Point mutations in a minibinder against a Bacillota flavodoxin-like protein

The starting design was a 73-residue minibinder that laid two helices against its target, a flavodoxin-like domain-containing protein from Bacillota. Every structure described here was predicted, and every binding outcome was inferred from those structures without any measurement.

Target sequence: MFPLFALWVAYCRYLIIKEEWIVKSVIIYATKYGAAEKAANMLKEKLKGQVTMVNLTKEKVPSLEEYDNVILGGSIYVGKIQKQLTNYIKANLPELLKKRTGLFICAALNEPEKLIKELSDAFPEELANKAVAKEVFGYEFSFEKMGFIDKMMTKSIVGIKSSISSLEKETIEKFAEAMNS

Starting binder sequence: ESPETRRLRRRARELNHELVVALTERGGHDMELEEEGTPESQQNLDDAKARVMDVAQQYAGTLQELAASEAAD

Helix 1 made most of the contacts. Its L19 and L23 formed a hydrophobic face, with L19 against target I164 and L23 among target F141, M146 and F148, while its M31 lay against target K32, Y77 and Q82. Hydrogen bonds joined binder H17 to target N110, and binder R26 and D30 to target Y33. Binder E34 and E35 formed salt bridges with target K32 and K83, respectively. On helix 2, M53 and Q57 rested on target M153, and Y59 and A60 on target I157.

(1) Mutating G to H at position 28, in helix 1, left the design a weaker predicted binder. The glycine had only grazed target Y77 and V78. The candidate could not be placed reliably on the target, so there were no new contacts to explain the loss. The starting design was retained.

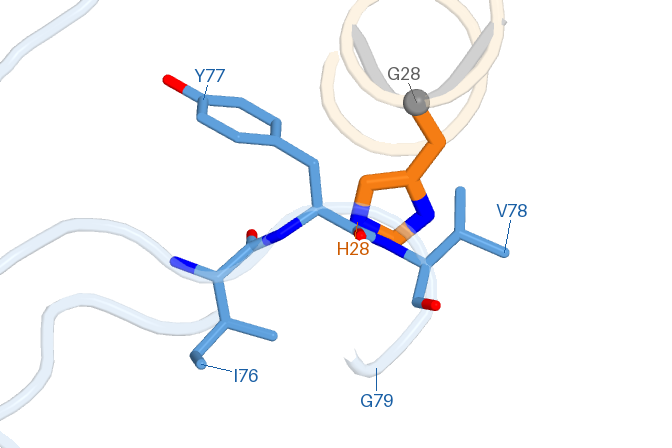
G (gray) to H (orange) at binder position 28, with the candidate overlaid on the earlier pose and target I76, Y77, V78 and G79 in blue. In every panel, a dashed line is a polar contact in that particular model; only those that persist from model to model count as bonds in the text.

(2) With V changed to E at position 20, in helix 1, the modelled complex appeared less stable than that of the starting design. The valine had lightly touched target A108, F141, I164 and S165, and the candidate had no dependable pose. A charged carboxylate was plausibly a poor match for these largely nonpolar surroundings, and the mutation was dropped.

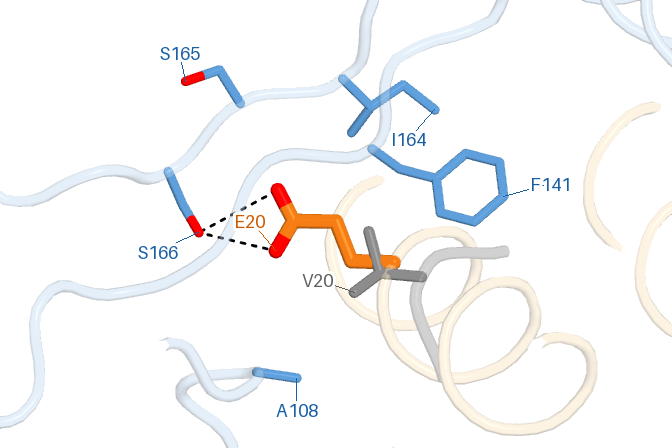
V to E at binder position 20, with target A108, F141, I164 and S165.

(3) In terms of predicted binding, T to N at position 24 was a large improvement over the starting design. This helix 1 threonine had only brushed target I76, Y77, A108 and F141, whereas the asparagine packed against A108 and F141. Nearby, binder V20 gained contact with target Y139, binder L23 reached target F143, and binder R26 formed a hydrogen bond to the backbone of target M146. Removing a β-branched side chain may have let the helix settle more closely. This candidate became the best design so far.

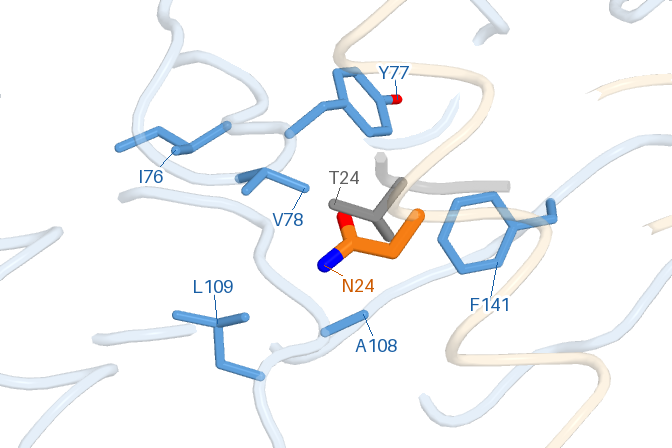
T to N at binder position 24, with target I76, Y77, A108 and F141.

(4) V to I at position 20 was predicted to give a probably worse binder than the best design so far. The isoleucine kept the valine's contact with target Y139 and added target I164, but binder M31 lost target K32. The extra bulk may have nudged helix 1 out of position. Valine was kept.

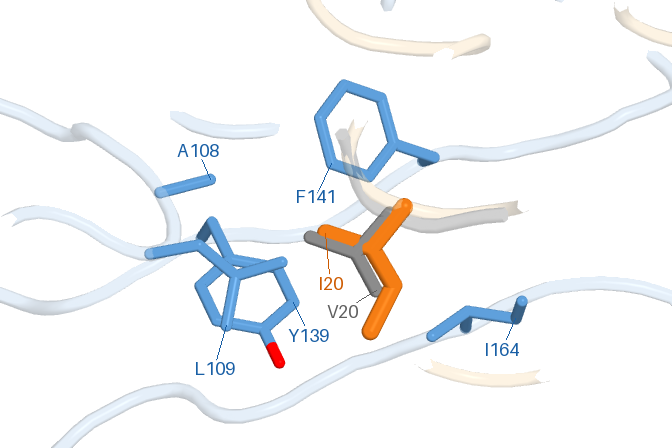
V to I at binder position 20, with target Y139, F141 and I164.

(5) For A to I at position 60, in helix 2, predicted binding was greatly weakened. The alanine had sat against target I157 and I160, but the isoleucine met target M153 and S156 instead. Binder R26 lost its hydrogen bond to target Y33, and binder M53 parted from target M152. These shifts suggested that the larger side chain did not fit where the methyl group had, and alanine stayed.

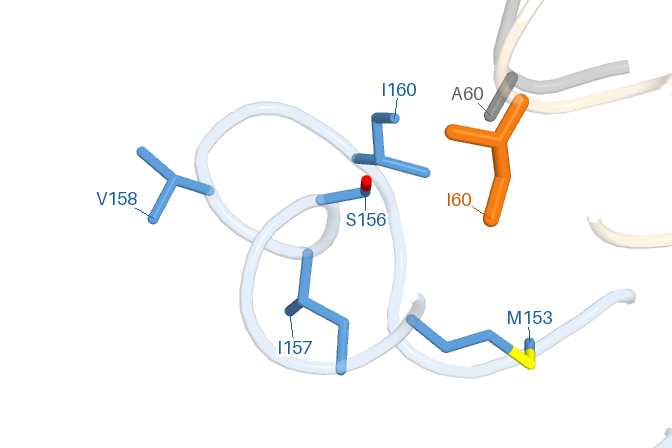
A to I at binder position 60, with target M153, S156, I157 and I160.

(6) Mutating L to G at position 63 left the design about as good a binder in the prediction. This helix 2 leucine had made only marginal contact with target G159 and I160, and the glycine made no consistent contact at all. The side chain apparently contributed little. The mutation was not carried forward.

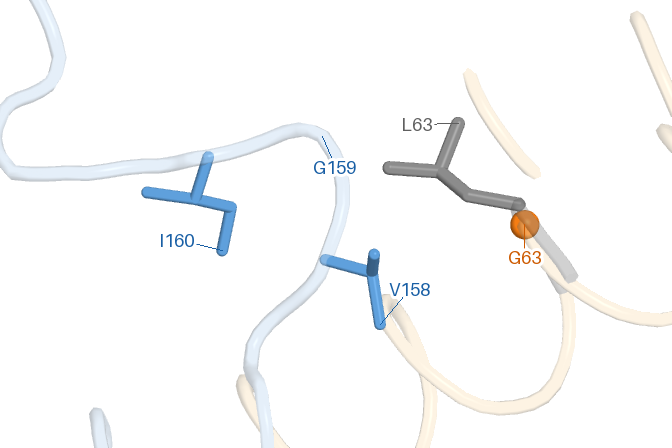
L to G at binder position 63, with target V158, G159 and I160.

(7) Carrying M to Q at position 31, in helix 1, the modelled complex appeared far less stable than that of the best design so far. The methionine had packed against target K32, Y77, K80, I81 and Q82, while the glutamine offered only a hydrogen bond to the I81 backbone. Binder L19, V20 and L63 gained contacts, but binder H17, L23 and N24 lost target N110, F143 and A108, respectively. A polar amide seemed unable to replace the methionine's broad nonpolar packing, and the candidate was discarded.

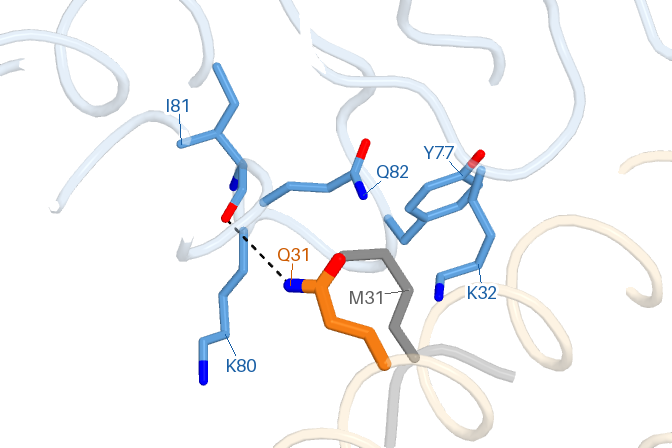
M to Q at binder position 31, with target K32, Y77, K80, I81 and Q82.

(8) For predicted binding, L to F at position 19, in helix 1, was a step backward. The phenylalanine kept the contact with target I164 and added target F143, and binder A56 reached target I157. However, binder L23 lost target F143, binder H17 left target N110, and binder R26 no longer bonded to target Y33. The ring may have won its new contact at the expense of L23. Leucine was retained.

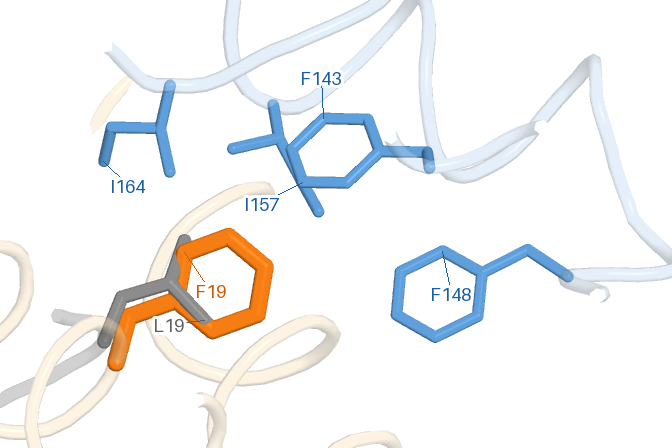
L to F at binder position 19, with target F143, F148, I157 and I164.

(9) R to F at position 26, in helix 1, gave what was probably a better binder, according to the prediction. The arginine had hydrogen-bonded to target Y33 and the M146 backbone while lying against target M146 and F148. The phenylalanine kept only the packing, and binder M53 lost target M152. The contacts alone did not explain the gain, although a rigid aromatic ring may have suited this aromatic and sulfur-containing patch better than a flexible, charged chain. The candidate, with N24 and F26, became the best design so far.

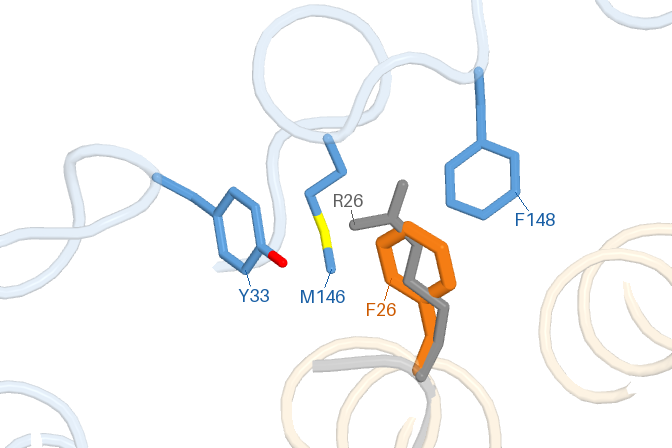
R to F at binder position 26, with target Y33, M146 and F148.

(10) For G to H at position 28, predicted binding improved on the best design so far. Where the glycine had skimmed target Y77 and K80, the histidine hydrogen-bonded to the backbone of target Y77 and V78 and packed against both residues and K80. Binder L19 gained target F143, binder L23 gained target F148, and binder N24 exchanged target A108 for V78. The same mutation had been unfavorable in the starting design, so its benefit seemed to depend on N24, F26 or both. It was carried forward with them.

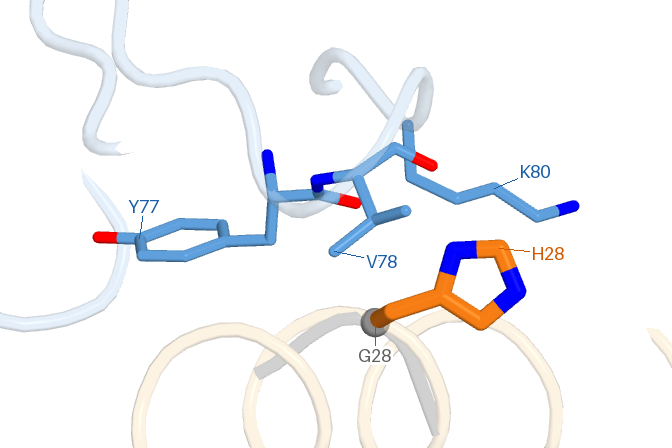
G to H at binder position 28, with target Y77, V78 and K80.

(11) Mutating M to D at position 31 left the design a much weaker predicted binder. The methionine had spanned target K32, Y77, K80, I81 and Q82, and no trustworthy pose emerged with aspartate. Together with the glutamine result, this suggested that the site needed a long nonpolar side chain, even though its lysines might have seemed to invite an acid. Methionine was kept.

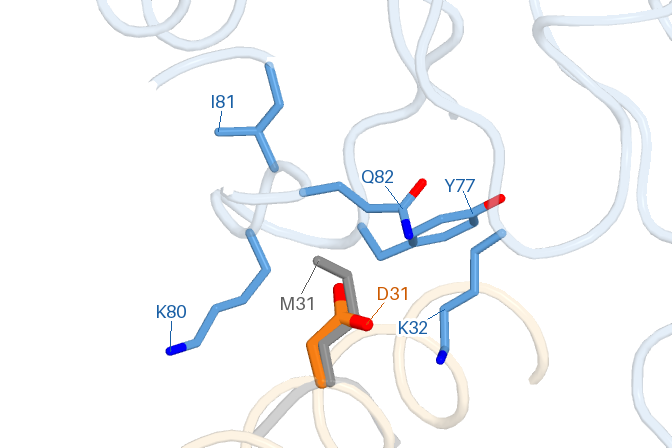
M to D at binder position 31, overlaid on the earlier pose, with target K32, Y77, K80, I81 and Q82.

(12) With N changed to W at position 16, in helix 1, the computed complex appeared less stable than that of the best design so far. The tryptophan turned a glancing contact with target I164 into packing, and binder E32 reached target K80. In exchange, binder L19 lost target F143 and binder N24 lost target F141. Bulk at the edge of the interface may have loosened its center, and the mutation was dropped.

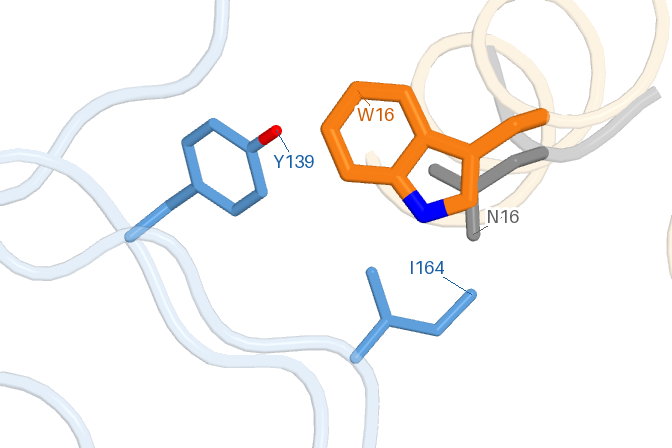
N to W at binder position 16, with target Y139 and I164.

(13) In terms of predicted binding, reverting F to R at position 26 was a large step backward. The phenylalanine had by now been lying against target Y33, M146 and F148, whereas the arginine engaged only M146, through packing and a backbone hydrogen bond. On helix 2, K49, M53 and Q57 lost target F148, K151 and I157, respectively. The ring therefore seemed to help seat both helices, and it was retained.

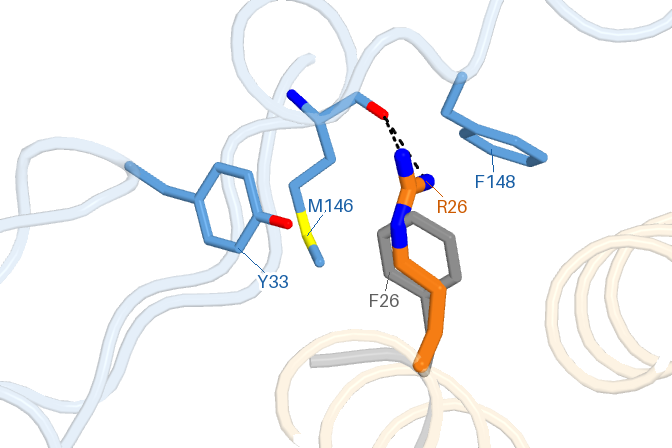
F to R at binder position 26, with target Y33, M146 and F148.

(14) F to M at position 26 was computed to give what was probably a far worse binder. The methionine touched the same target residues as the ring, Y33, M146 and F148. Binder H17, M53 and A56 gained contacts, but binder L19 and L23 both lost target F143, and L23 also lost target F148. Hydrophobicity alone appeared insufficient, perhaps because the flat ring supported the packing of the neighboring leucines. Phenylalanine stayed.

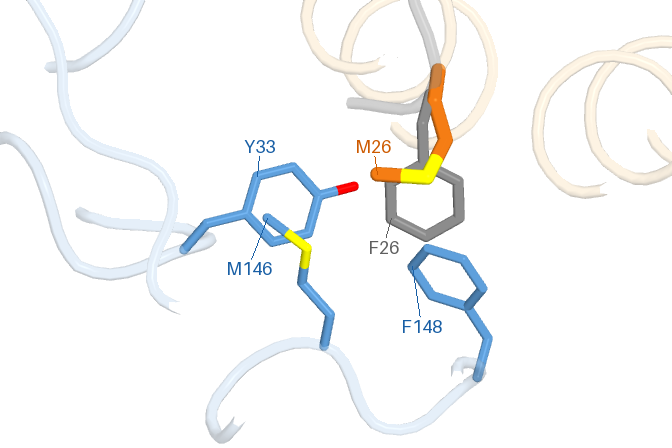
F to M at binder position 26, with target Y33, M146 and F148.

(15) For G to V at position 27, in helix 1, predicted binding fell far below that of the best design so far. The glycine had scarcely met target Y33 and Y77, while the valine pressed against both, as well as target K32 and F141. Binder V20, V21 and E32 also gained contacts, yet binder H17, L23 and D30 lost their packing against target N110, F148 and K32, respectively. The valine may have acted as a wedge where the helix ran close to the target. It was not adopted.

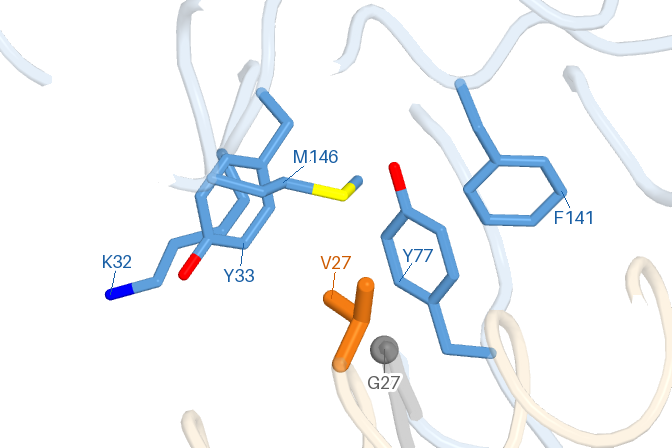
G to V at binder position 27, with target K32, Y33, Y77 and F141.

(16) Mutating H to I at position 28 left the design a far weaker binder in the prediction. The isoleucine still lay against target Y77 and V78, but it lost the hydrogen bonds to their backbone and the contact with target K80. Binder N24 also came away from target V78 and F141, and binder H17 from target N110. The histidine's polar ring thus seemed to anchor this loop in a way that nonpolar bulk could not, and it was kept.

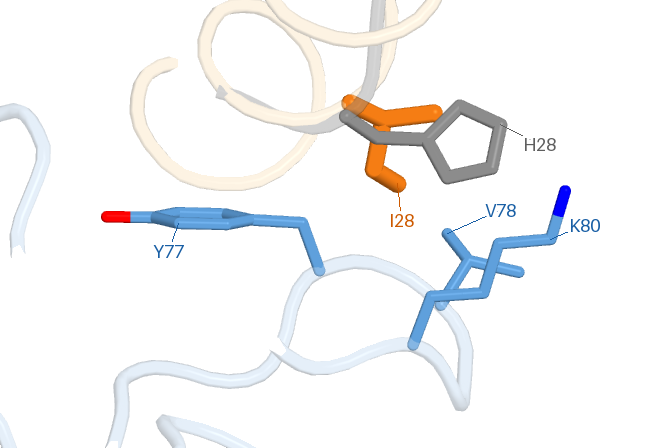
H to I at binder position 28, with target Y77, V78 and K80.

(17) Carrying E to L at position 34, in helix 1, the modelled complex appeared about as stable as that of the best design so far. The glutamate's salt bridge with target K32 gave way to a faint contact. That bridge was apparently worth little, possibly because binder D30 also paired with the same lysine. The mutation was not carried forward.

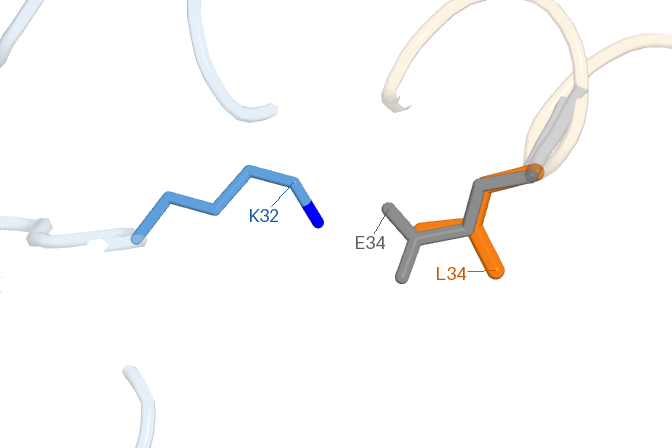
E to L at binder position 34, with target K32.

(18) For predicted binding, L to E at position 63 was neither a clear gain nor a clear loss. Both side chains only grazed target G159 and I160. Binder M53 gained target K155, while binder A60 lost target I160. As with glycine, the result suggested a tolerant position at the rim of the interface, and leucine remained.

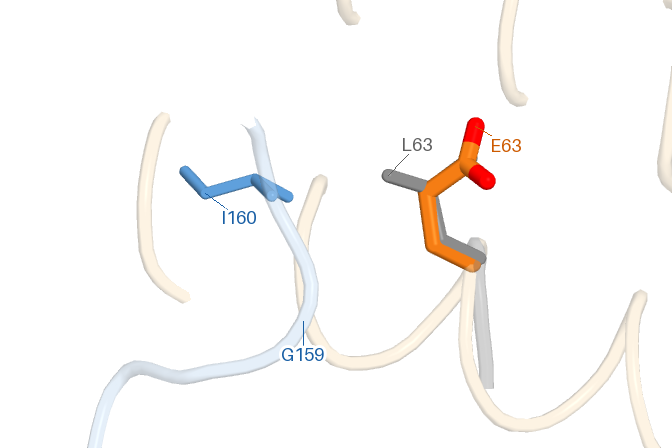
L to E at binder position 63, with target G159 and I160.

The best design overall was candidate 10, which combined T to N at position 24, R to F at position 26 and G to H at position 28. It was predicted to bind far better than the starting design, and its interface was modelled with confidence.

Final binder sequence: ESPETRRLRRRARELNHELVVALNEFGHHDMELEEEGTPESQQNLDDAKARVMDVAQQYAGTLQELAASEAAD

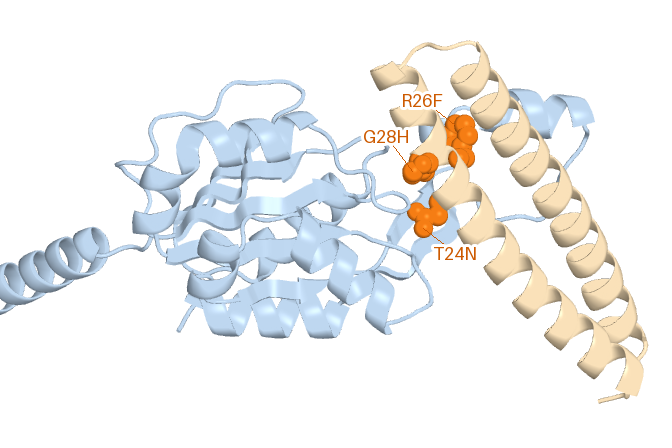
The final complex, with the target in pale blue, the binder in pale orange and the mutated binder side chains N24, F26 and H28 as orange spheres.

Overall, the predictions favored a binder whose first helix engaged two neighboring surfaces. On the target's hydrophobic patch of F141, F143, M146, F148 and I164, they favored binder L19 and L23 beside an aromatic ring at position 26, where neither arginine nor methionine matched phenylalanine. Along the target loop from Y77 to Q82, they favored asparagine at binder position 24, a histidine able to bond to the backbone at 28, and a long nonpolar methionine at 31. The histidine helped only in the design that already held N24 and F26. Helix 2 added packing against the target from F148 to I160, while binder positions 34 and 63 tolerated the changes tried.

The predictions disfavored larger side chains at binder positions 16, 19 and 20, and especially at G27 and A60. They also argued against an acid at position 20, a polar or charged residue at 31, and a purely nonpolar one at 28. Added bulk often made new contacts but disturbed existing ones, so the favored side chains were those that fitted their own site while keeping the rest of the binder seated.